# An antibody Fv against a MerR family transcriptional regulator

The binder covers a largely helical surface of a MerR family transcriptional regulator from Bacillota, whose sequence here may represent a single domain. The heavy chain lies over a glutamate-rich stretch at the N-terminus, and the light chain over a later helix with both charged and nonpolar side chains.

Target sequence: MTLREICETLEVSRRAIQGYENAGLVKATGRNKYGHLLYDDKAKERIAKIRFYQQLGLSIADITSIIDAPNQVVRNVLEQQVQKLVKEQMKMDDLIKEANQIIDRLKNENDK

Starting Fv: VH: QVQLQESGPGLVAPSQSLSITCTVSGFSETSSSVNWVRQPPGKGLEWLGMILSNGKTYYNSALKSRLSISKDNSKSQVFLKMNSLHTDDTARYYCARSKHLAFAYWGQGTTLTVSS VL: DIVLTQSPASLSASVGETVTITCRASGNVALLLAWYQQKQGKSPQLLVYYGSRLADGVPSRFSGSGSGTQYSLKINSLQPDDFGSYYCQHLLVIPLTFGGGTKLEIK

Co-folded model of the target and the binder:
């Protein structure tokens, strides 16, 4: 597949793939007769895995440290990421409660 | 909301050709692929092929010699053509659109019967 | 081509039970695996994408898990409305093949 086709089928931006290549995480497999970059099935698989970790909130540096690492290293990094996400969820819950209190107050004012 | 609807001839004779139209309506992304899937009666799902936003097509290799997928962006339509029909091509034909790396939007399907 | 082998091919269970359906891929699909529910006479509907993420409106009693070549769909507290067929699909490489399906019958 070409770079454009990879971007469409994996729902990844060109900029993201360029970032992966700049970090040495993946390389294009070749070029077609028009000069477009090509990615084989293994490159596509690797891009999909990098994208999944990035969607979990891992940085490129984190992904570089775990993409080829033993399972224990991957687990440790993911456990820390889960703790961070739980803290962010708690903050979001608090914001939702505060906004709902304001909404309820404004509804009572209009009903008067 | 993305909506898809297939329309086709219903009944065709063996050796003839099929043309099914997928009409996409509602709020939609023009950058996602459209896929064709069929399901023979009482059987599982079979992916037939797809067309990308740039018009590039990919086909199931088992059917590639008989399939053609094309589109008309001005009418928001995608076309599936299949030549040299066999009775084994009797199935319900679906178009589907990808979101989140899965087929999130399906049409209701249209039934093709290939019979004398 | 990547072949997806679902098991079991058919399953009977009672309301309230927990069931698990498996999908084994002949090659790594890199979490690009979806699960669909198809009720009799209806179009397939997306349940799970990216191996484990629930589609909008899907009850939390459904869950997907797995990685690499081995994936599972779990249905907790089975309801009468869960009767139907279930399919896995990979979306990594052409062709985007489906598993053979699992028919879930509720006793």
């Amino acid at each position: 597949m070409t770079l454009r086709e990879i971007c469409e089928t994996l729902e990844v931006s060109r900029r993201a793939i360029q970032g992966y290549e700049n970090a040495g995480l993946v390389k294009a497999t070749g070029r077609n007769k028009y000069g477009h970059l090509l990615y084989d099935d293994k490159a596509k698989e690797r891009i999909a895995k990098i994208r999944f970790y990035q969607q979990l909130g891992l940085s490129i540096a984190d992904i570089t440290s775990i993409i080829d690492a033993p399972n224990q290293v991957v687990r440790n990094v993911l456990e820390q990421q889960v703790q961070k996400l739980v803290k962010e969820q708690m903050k979001m819950d608090d914001l939702i409660k505060e906004a709902n209190q304001i909404i309820d107050r404004l509804k009572n004012e209009n009903d008067k | 909301q993305v909506q898809l609807q297939e329309s086709g001839p219903g009944l065709v004779a063996p050796s003839q050709s099929l043309s099914i139209t997928c009409t996409v309506s509602g709020f939609s992304e023009t950058s996602s692929s459209v896929n064709w899937v069929r399901q023979p009666p009482g059987k599982g799902l079979e992916w037939l092929g797809m067309i990308l936003s740039n018009g590039k097509t990919y086909y199931n290799s088992a059917l590639k010699s008989r399939l053609s997928i094309s589109k008309d962006n001005s009418k928001s339509q995608v076309f599936l053509k299949m030549n040299s029909l066999h009775t084994d091509d009797t199935a319900r034909y679906y178009c589907a659109r990808s979101k989140h790396l899965a087929f999130a939007y399906w049409g209701q399907g249209t039934t093709l019967t290939v019979s004398s | 081509d990547i072949v997806l082998t679902q098991s079991p091919a058919s399953l009977s269970a009672s309301v309230g039970e927990t069931v698990t359906i498996t999908c084994r891929a002949s090659g790594n699909v890199a979490l690009l695996l979806a699960w669909y529910q198809q009720k009799q006479g209806k179009s397939p509907q997306l349940l799970v994408y990216y191996g484990s993420r629930l589609a909008d409106g899907v009850p939390s009693r459904f869950s997907g898990s797995g990685s690499g070549t081995q994936y599972s769909l779990k249905i907790n507290s089975l309801q009468p409305d869960d009767f139907g067929s279930y399919y896995c699909q990979h979306l990594l490489v052409i062709p985007l093949t489906f598993g053979g399906g699992t028919k879930l019958e509720i006793k």

Every structure and binding outcome here is computed, and none has been tested by experiment. Binder residues carry H: or L: for the heavy or light chain and are numbered sequentially along each chain; target residues have no prefix. Each candidate is built from, and compared with, the reference: the best design so far.

## Candidate 1

H:Lys99 and H:Leu101 sit in CDR-H3. The lysine only grazes Glu11, while the leucine rests against Leu10 and Glu11 and makes a backbone hydrogen bond to the latter. True or false: with H:p.Lys99Arg and H:p.Leu101His, predicted binding falls below the reference's?

True, it is predicted to bind less well. No reliable pose emerges. A polar histidine may be a poor neighbour for Leu10, but either replacement could be responsible.

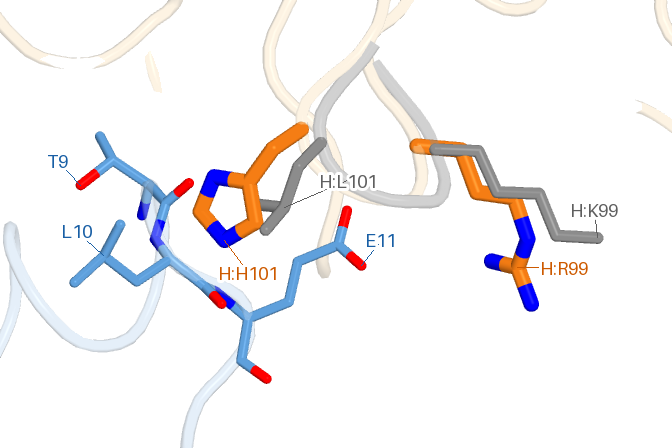
H:p.Leu101His and H:p.Lys99Arg on the earlier design's pose near Thr9, Leu10 and Glu11, with old side chains gray, new ones orange and target residues blue. These views use one predicted model apiece and draw its polar contacts as dashes; the description keeps to bonds found in a majority of the models.

## Candidate 2

H:Leu52 in CDR-H2 leans on Glu5 and Glu8, and L:Arg53 in CDR-L2 touches and hydrogen-bonds to Gln55. Does H:p.Leu52Asn with L:p.Arg53Leu compromise binding?

Yes, the prediction is that it does. The binder cannot be placed with confidence. Asparagine offers less nonpolar surface and leucine cannot make arginine's hydrogen bond, so both are plausible causes.

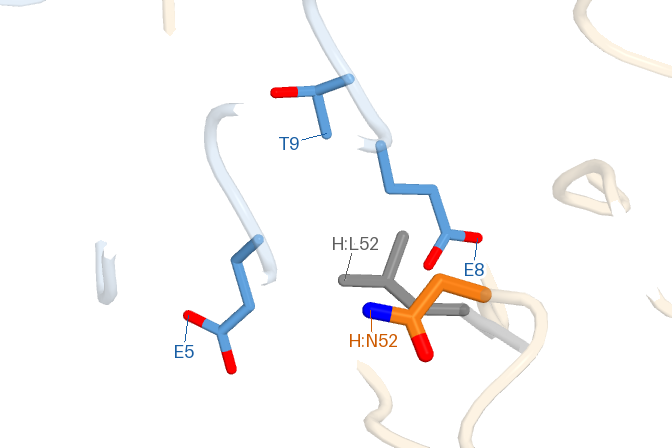
H:p.Leu52Asn on the earlier design's pose, beside Glu5, Glu8 and Thr9.

## Candidate 3

H:p.Leu52Phe alters the same leucine over Glu5 and Glu8, while L:p.Val93Thr alters a CDR-L3 valine touching Asp41. Does binding get worse or better?

Worse, most likely, with no dependable pose computed. The ring might crowd the helix, or threonine's hydroxyl might suit its surroundings less than a methyl group does.

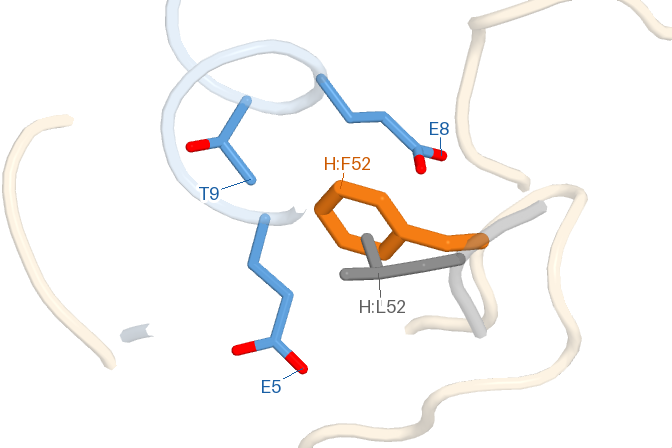
H:p.Leu52Phe on the earlier design's pose, with Glu5, Glu8 and Thr9.

## Candidate 4

L:Leu32 in CDR-L1 lies against Ala48. Should we keep or toss L:p.Leu32Tyr?

Either, since predicted binding is about the same; the reference stays. The tyrosine touches Leu10 and Ala48 and hydrogen-bonds to Arg51 and the Leu10 backbone, while L:Ala30 settles against Ala48. These added contacts do not explain why nothing is gained.

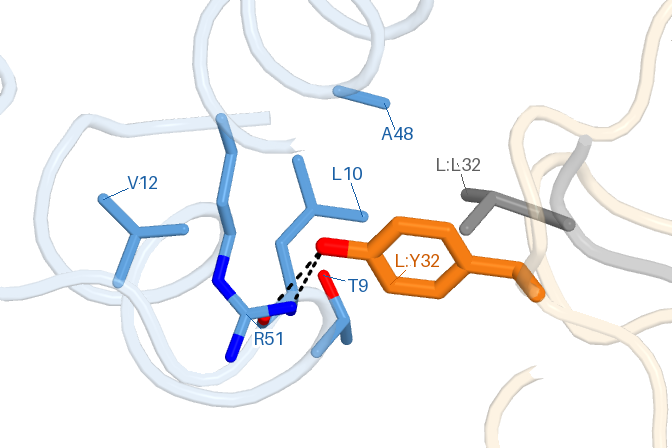
L:p.Leu32Tyr among Thr9, Leu10, Val12, Ala48 and Arg51.

## Candidate 5

H:Lys99 makes only glancing contact with Glu11. What impact does H:p.Lys99Asn alone have on binding strength?

Predicted strength decreases, and the pose becomes uncertain. So faint a contact hardly explains this. Lysine may support the loop's shape or supply useful charge near the glutamates, although the arginine of candidate 1 keeps that charge and, being paired with another replacement, settles nothing.

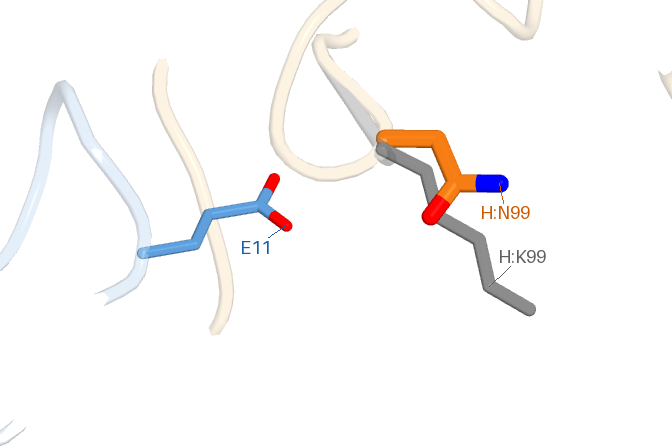
H:p.Lys99Asn on the earlier design's pose, near Glu11.

## Candidate 6

H:Tyr58, in CDR-H2, rests on Met1 and hydrogen-bonds to Glu5. What happens to binding if we go with H:p.Tyr58Phe?

Modelled binding gets weaker, and no trustworthy pose remains. Only the hydroxyl has been removed, which suggests that its bond to Glu5 helps anchor the heavy chain.

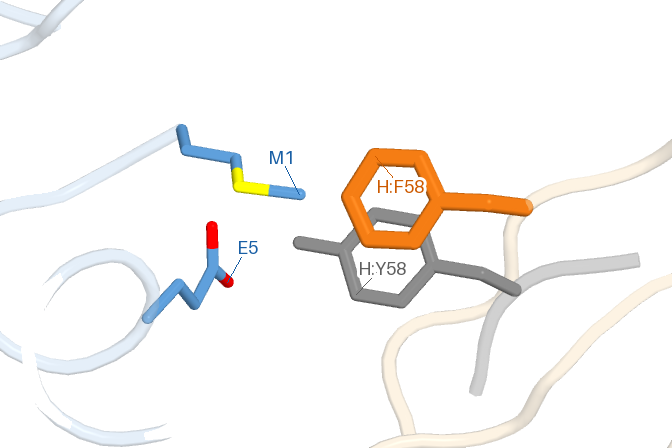
H:p.Tyr58Phe with Met1 and Glu5.

## Candidate 7

H:p.Leu52His changes the leucine against Glu5 and Glu8, and L:p.Tyr50Pro changes a CDR-L2 tyrosine that brushes Arg51 and Gln55. True or false: this pair is expected to bind less well than the reference?

True, and its placement is unresolved. Proline could distort CDR-L2, or histidine could fit the helix poorly. Asparagine, phenylalanine and histidine at H:52 have each appeared in a weaker candidate, but never alone.

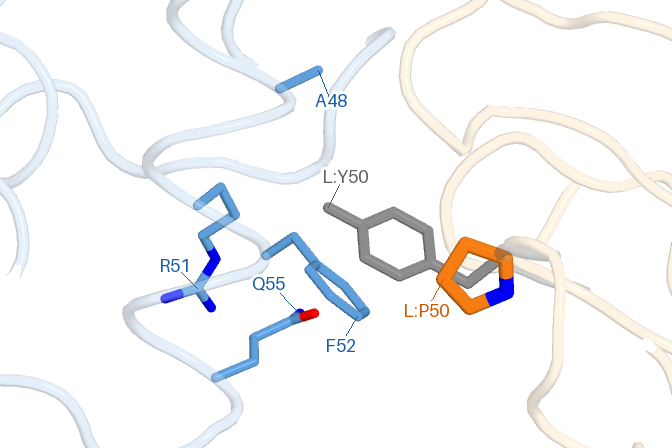
L:p.Tyr50Pro on the earlier design's pose, near Ala48, Arg51, Phe52 and Gln55.

## Candidate 8

L:Ala30 in CDR-L1 scarcely reaches Glu45 and Ala48. Does L:p.Ala30Val compromise binding?

No, it is a predicted improvement and becomes the reference. Valine fits against Ala48 and Lys49, probably filling space that alanine leaves open. The gain comes even though L:Leu32 eases away from Ala48 and L:Arg53 loses its hydrogen bond to Gln55.

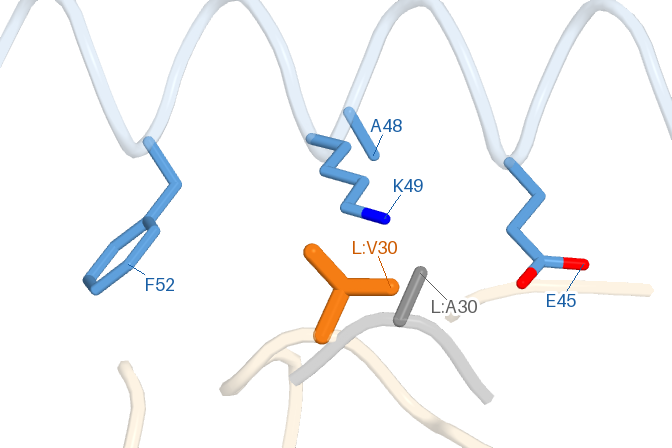
L:p.Ala30Val facing Glu45, Ala48, Lys49 and Phe52.

## Candidate 9

In the new reference, L:Leu32 only skims Leu10 and Ala48. Does binding get worse or better with L:p.Leu32Tyr here?

Better, according to the prediction, and the tyrosine is carried forward. It again touches Leu10 and Ala48 and hydrogen-bonds to Arg51 and the Leu10 backbone. Elsewhere, H:Tyr58 closes onto Glu5 and L:Ile94 onto Met1.

The difference from candidate 4 is L:Val30. With that valine present, leucine contributes little, so the longer ring may have more to add. A replacement's value can depend on its neighbours.

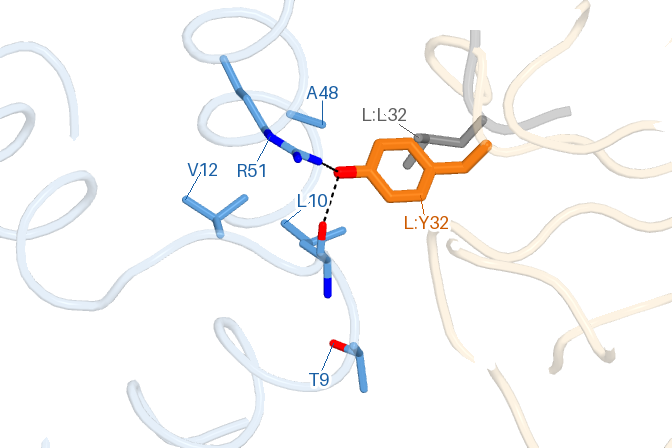
L:p.Leu32Tyr with Thr9, Leu10, Val12, Ala48 and Arg51.

## Candidate 10

L:Val93 sits against Asp41. Is L:p.Val93Trp one to keep or toss?

Toss, because computed binding worsens. Tryptophan reaches Asp41, Lys44 and Glu45, but L:Tyr32 loses its bond to the Leu10 backbone, L:Leu92 leaves Glu45, and H:Tyr58 no longer presses against Glu5. The bulky ring seems to win its contacts by displacing more useful ones.

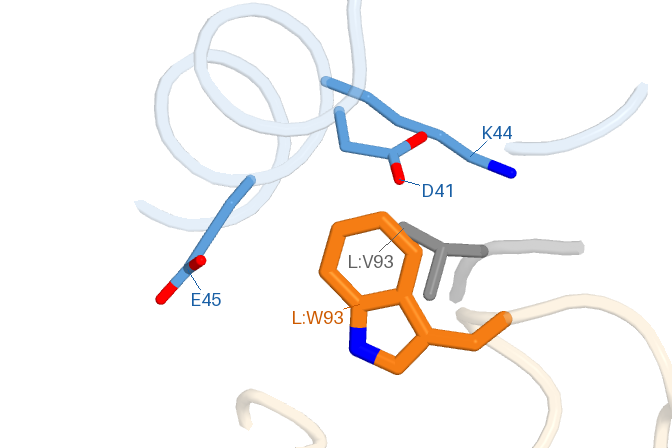
L:p.Val93Trp beside Asp41, Lys44 and Glu45.

## Candidate 11

L:Tyr50 now hydrogen-bonds to Gln55. What impact does L:p.Tyr50Phe have on binding strength?

Predicted strength is essentially unaffected, so tyrosine stays. Phenylalanine gives up the bond and lies against Phe52, perhaps an even trade. Unlike the hydroxyl of H:Tyr58, this one appears dispensable.

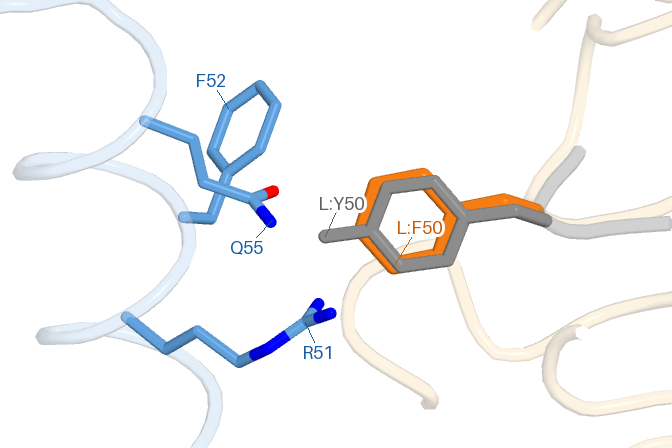
L:p.Tyr50Phe near Arg51, Phe52 and Gln55.

## Candidate 12

H:Ser53 in CDR-H2 hydrogen-bonds to Glu8 through both backbone and side chain. What happens if we go with H:p.Ser53Trp?

Predicted binding gets far weaker, with no credible pose. Tryptophan removes the hydroxyl and probably cannot fit where the loop approaches Glu8 so closely.

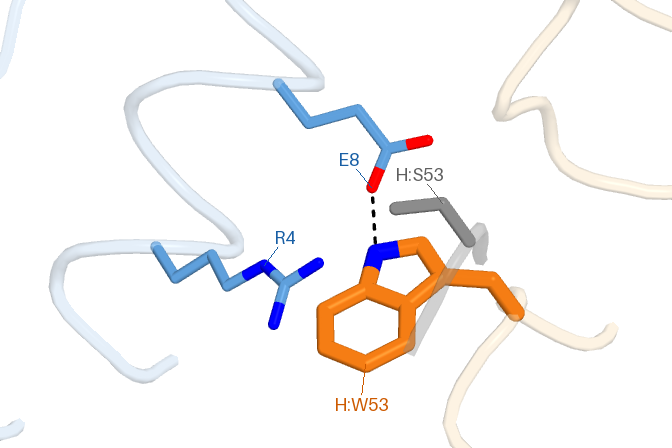
H:p.Ser53Trp with Arg4 and Glu8.

## Candidate 13

H:Asn54 in CDR-H2 hydrogen-bonds to Glu5, while H:Ala102 in CDR-H3 has no lasting contact with the target. True or false: H:p.Asn54Asp with H:p.Ala102Gly lowers predicted binding?

False; it is predicted to bind better, and both replacements enter the reference. Aspartate lies against Arg4 and Glu5, and glycine stays clear of the target. Attraction to Arg4 may offset the like charge of nearby Glu5, or glycine may let CDR-H3 settle. Neither can be credited separately.

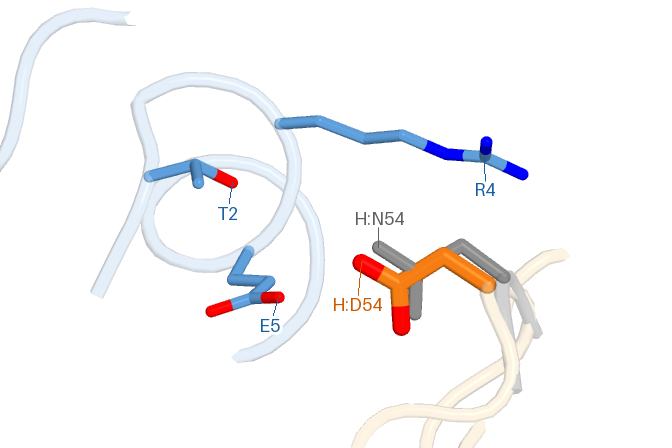
H:p.Asn54Asp near Thr2, Arg4 and Glu5.

## Candidate 14

H:Thr57 in CDR-H2 makes no steady contact, and L:Leu31 in CDR-L1 rests against Phe52. Does H:p.Thr57Ala with L:p.Leu31Met compromise binding?

No, modelled binding improves, and this becomes the reference. Alanine remains out of contact and methionine still meets Phe52, so the contacts leave the gain unexplained. Flexible methionine may fit the ring better, but an indirect effect of alanine is also possible.

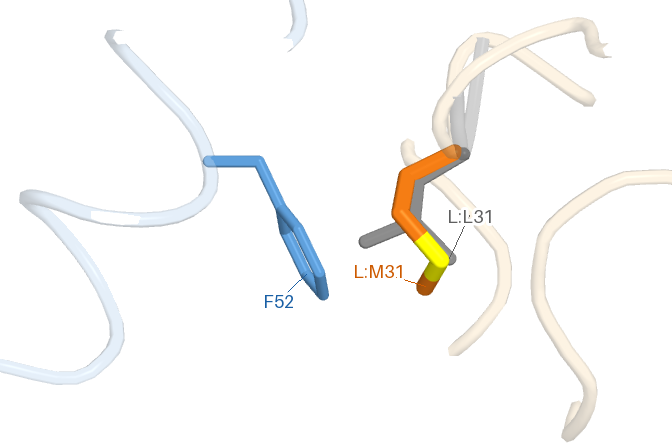
L:p.Leu31Met beside Phe52.

## Candidate 15

L:Arg53 now only brushes Gln55. Does binding get worse or better with L:p.Arg53Phe?

Most likely neither, as the prediction is about the same; arginine stays. Phenylalanine finds no lasting contact, suggesting that this position contributes little in the present design.

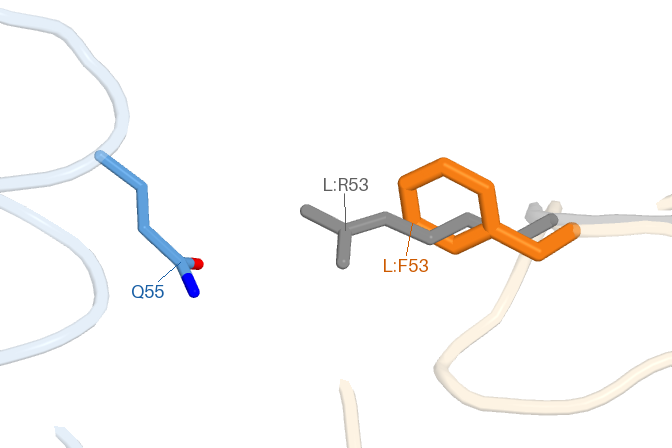
L:p.Arg53Phe near Gln55.

## The resulting design

Candidate 14 is the best overall, carrying H:p.Asn54Asp, H:p.Thr57Ala, H:p.Ala102Gly, L:p.Ala30Val, L:p.Leu31Met and L:p.Leu32Tyr. Its predicted binding is far better than the starting design's, although confidence in the modelled interface is moderate.

Final Fv: VH: QVQLQESGPGLVAPSQSLSITCTVSGFSETSSSVNWVRQPPGKGLEWLGMILSDGKAYYNSALKSRLSISKDNSKSQVFLKMNSLHTDDTARYYCARSKHLGFAYWGQGTTLTVSS VL: DIVLTQSPASLSASVGETVTITCRASGNVVMYLAWYQQKQGKSPQLLVYYGSRLADGVPSRFSGSGSGTQYSLKINSLQPDDFGSYYCQHLLVIPLTFGGGTKLEIK

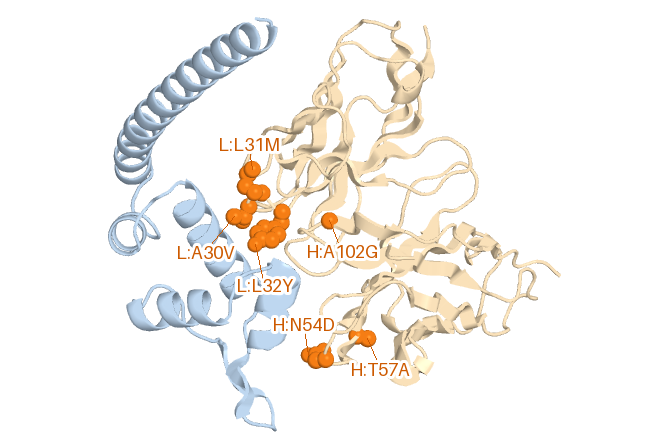
The whole final complex, with the target pale blue, the binder pale orange and side chains that differ from the start as orange spheres.

## What this target wants

At the acidic N-terminus, the predictions favor well-placed hydrogen-bond donors: a small serine at H:53 for Glu8, and tyrosine with its hydroxyl at H:58 for Glu5. Backbone bonds from H:Ser33 to Glu8, and from H:His100 and H:Leu101 to Glu11, complete this grip. Lysine is favored over asparagine at H:99. Leucines at H:52 and H:101 are prudent to retain, although both are tested only in paired replacements.

On the later helix, the predictions favor a close nonpolar fit from CDR-L1: valine at L:30 against Ala48 and Lys49 and, alongside it, tyrosine at L:32 reaching the Leu10 backbone. L:Met31 covers Phe52, L:Leu92 bonds through its backbone to Lys44, and compact L:Val93 suits Asp41. Phenylalanine is tolerated at L:50 and L:53. The benefits of H:Asp54 with H:Gly102, and H:Ala57 with L:Met31, are supported only as pairs.

The predictions argue against tryptophan at H:53 or L:93, against losing the H:Tyr58 hydroxyl, and against assuming that more contacts make a better binder.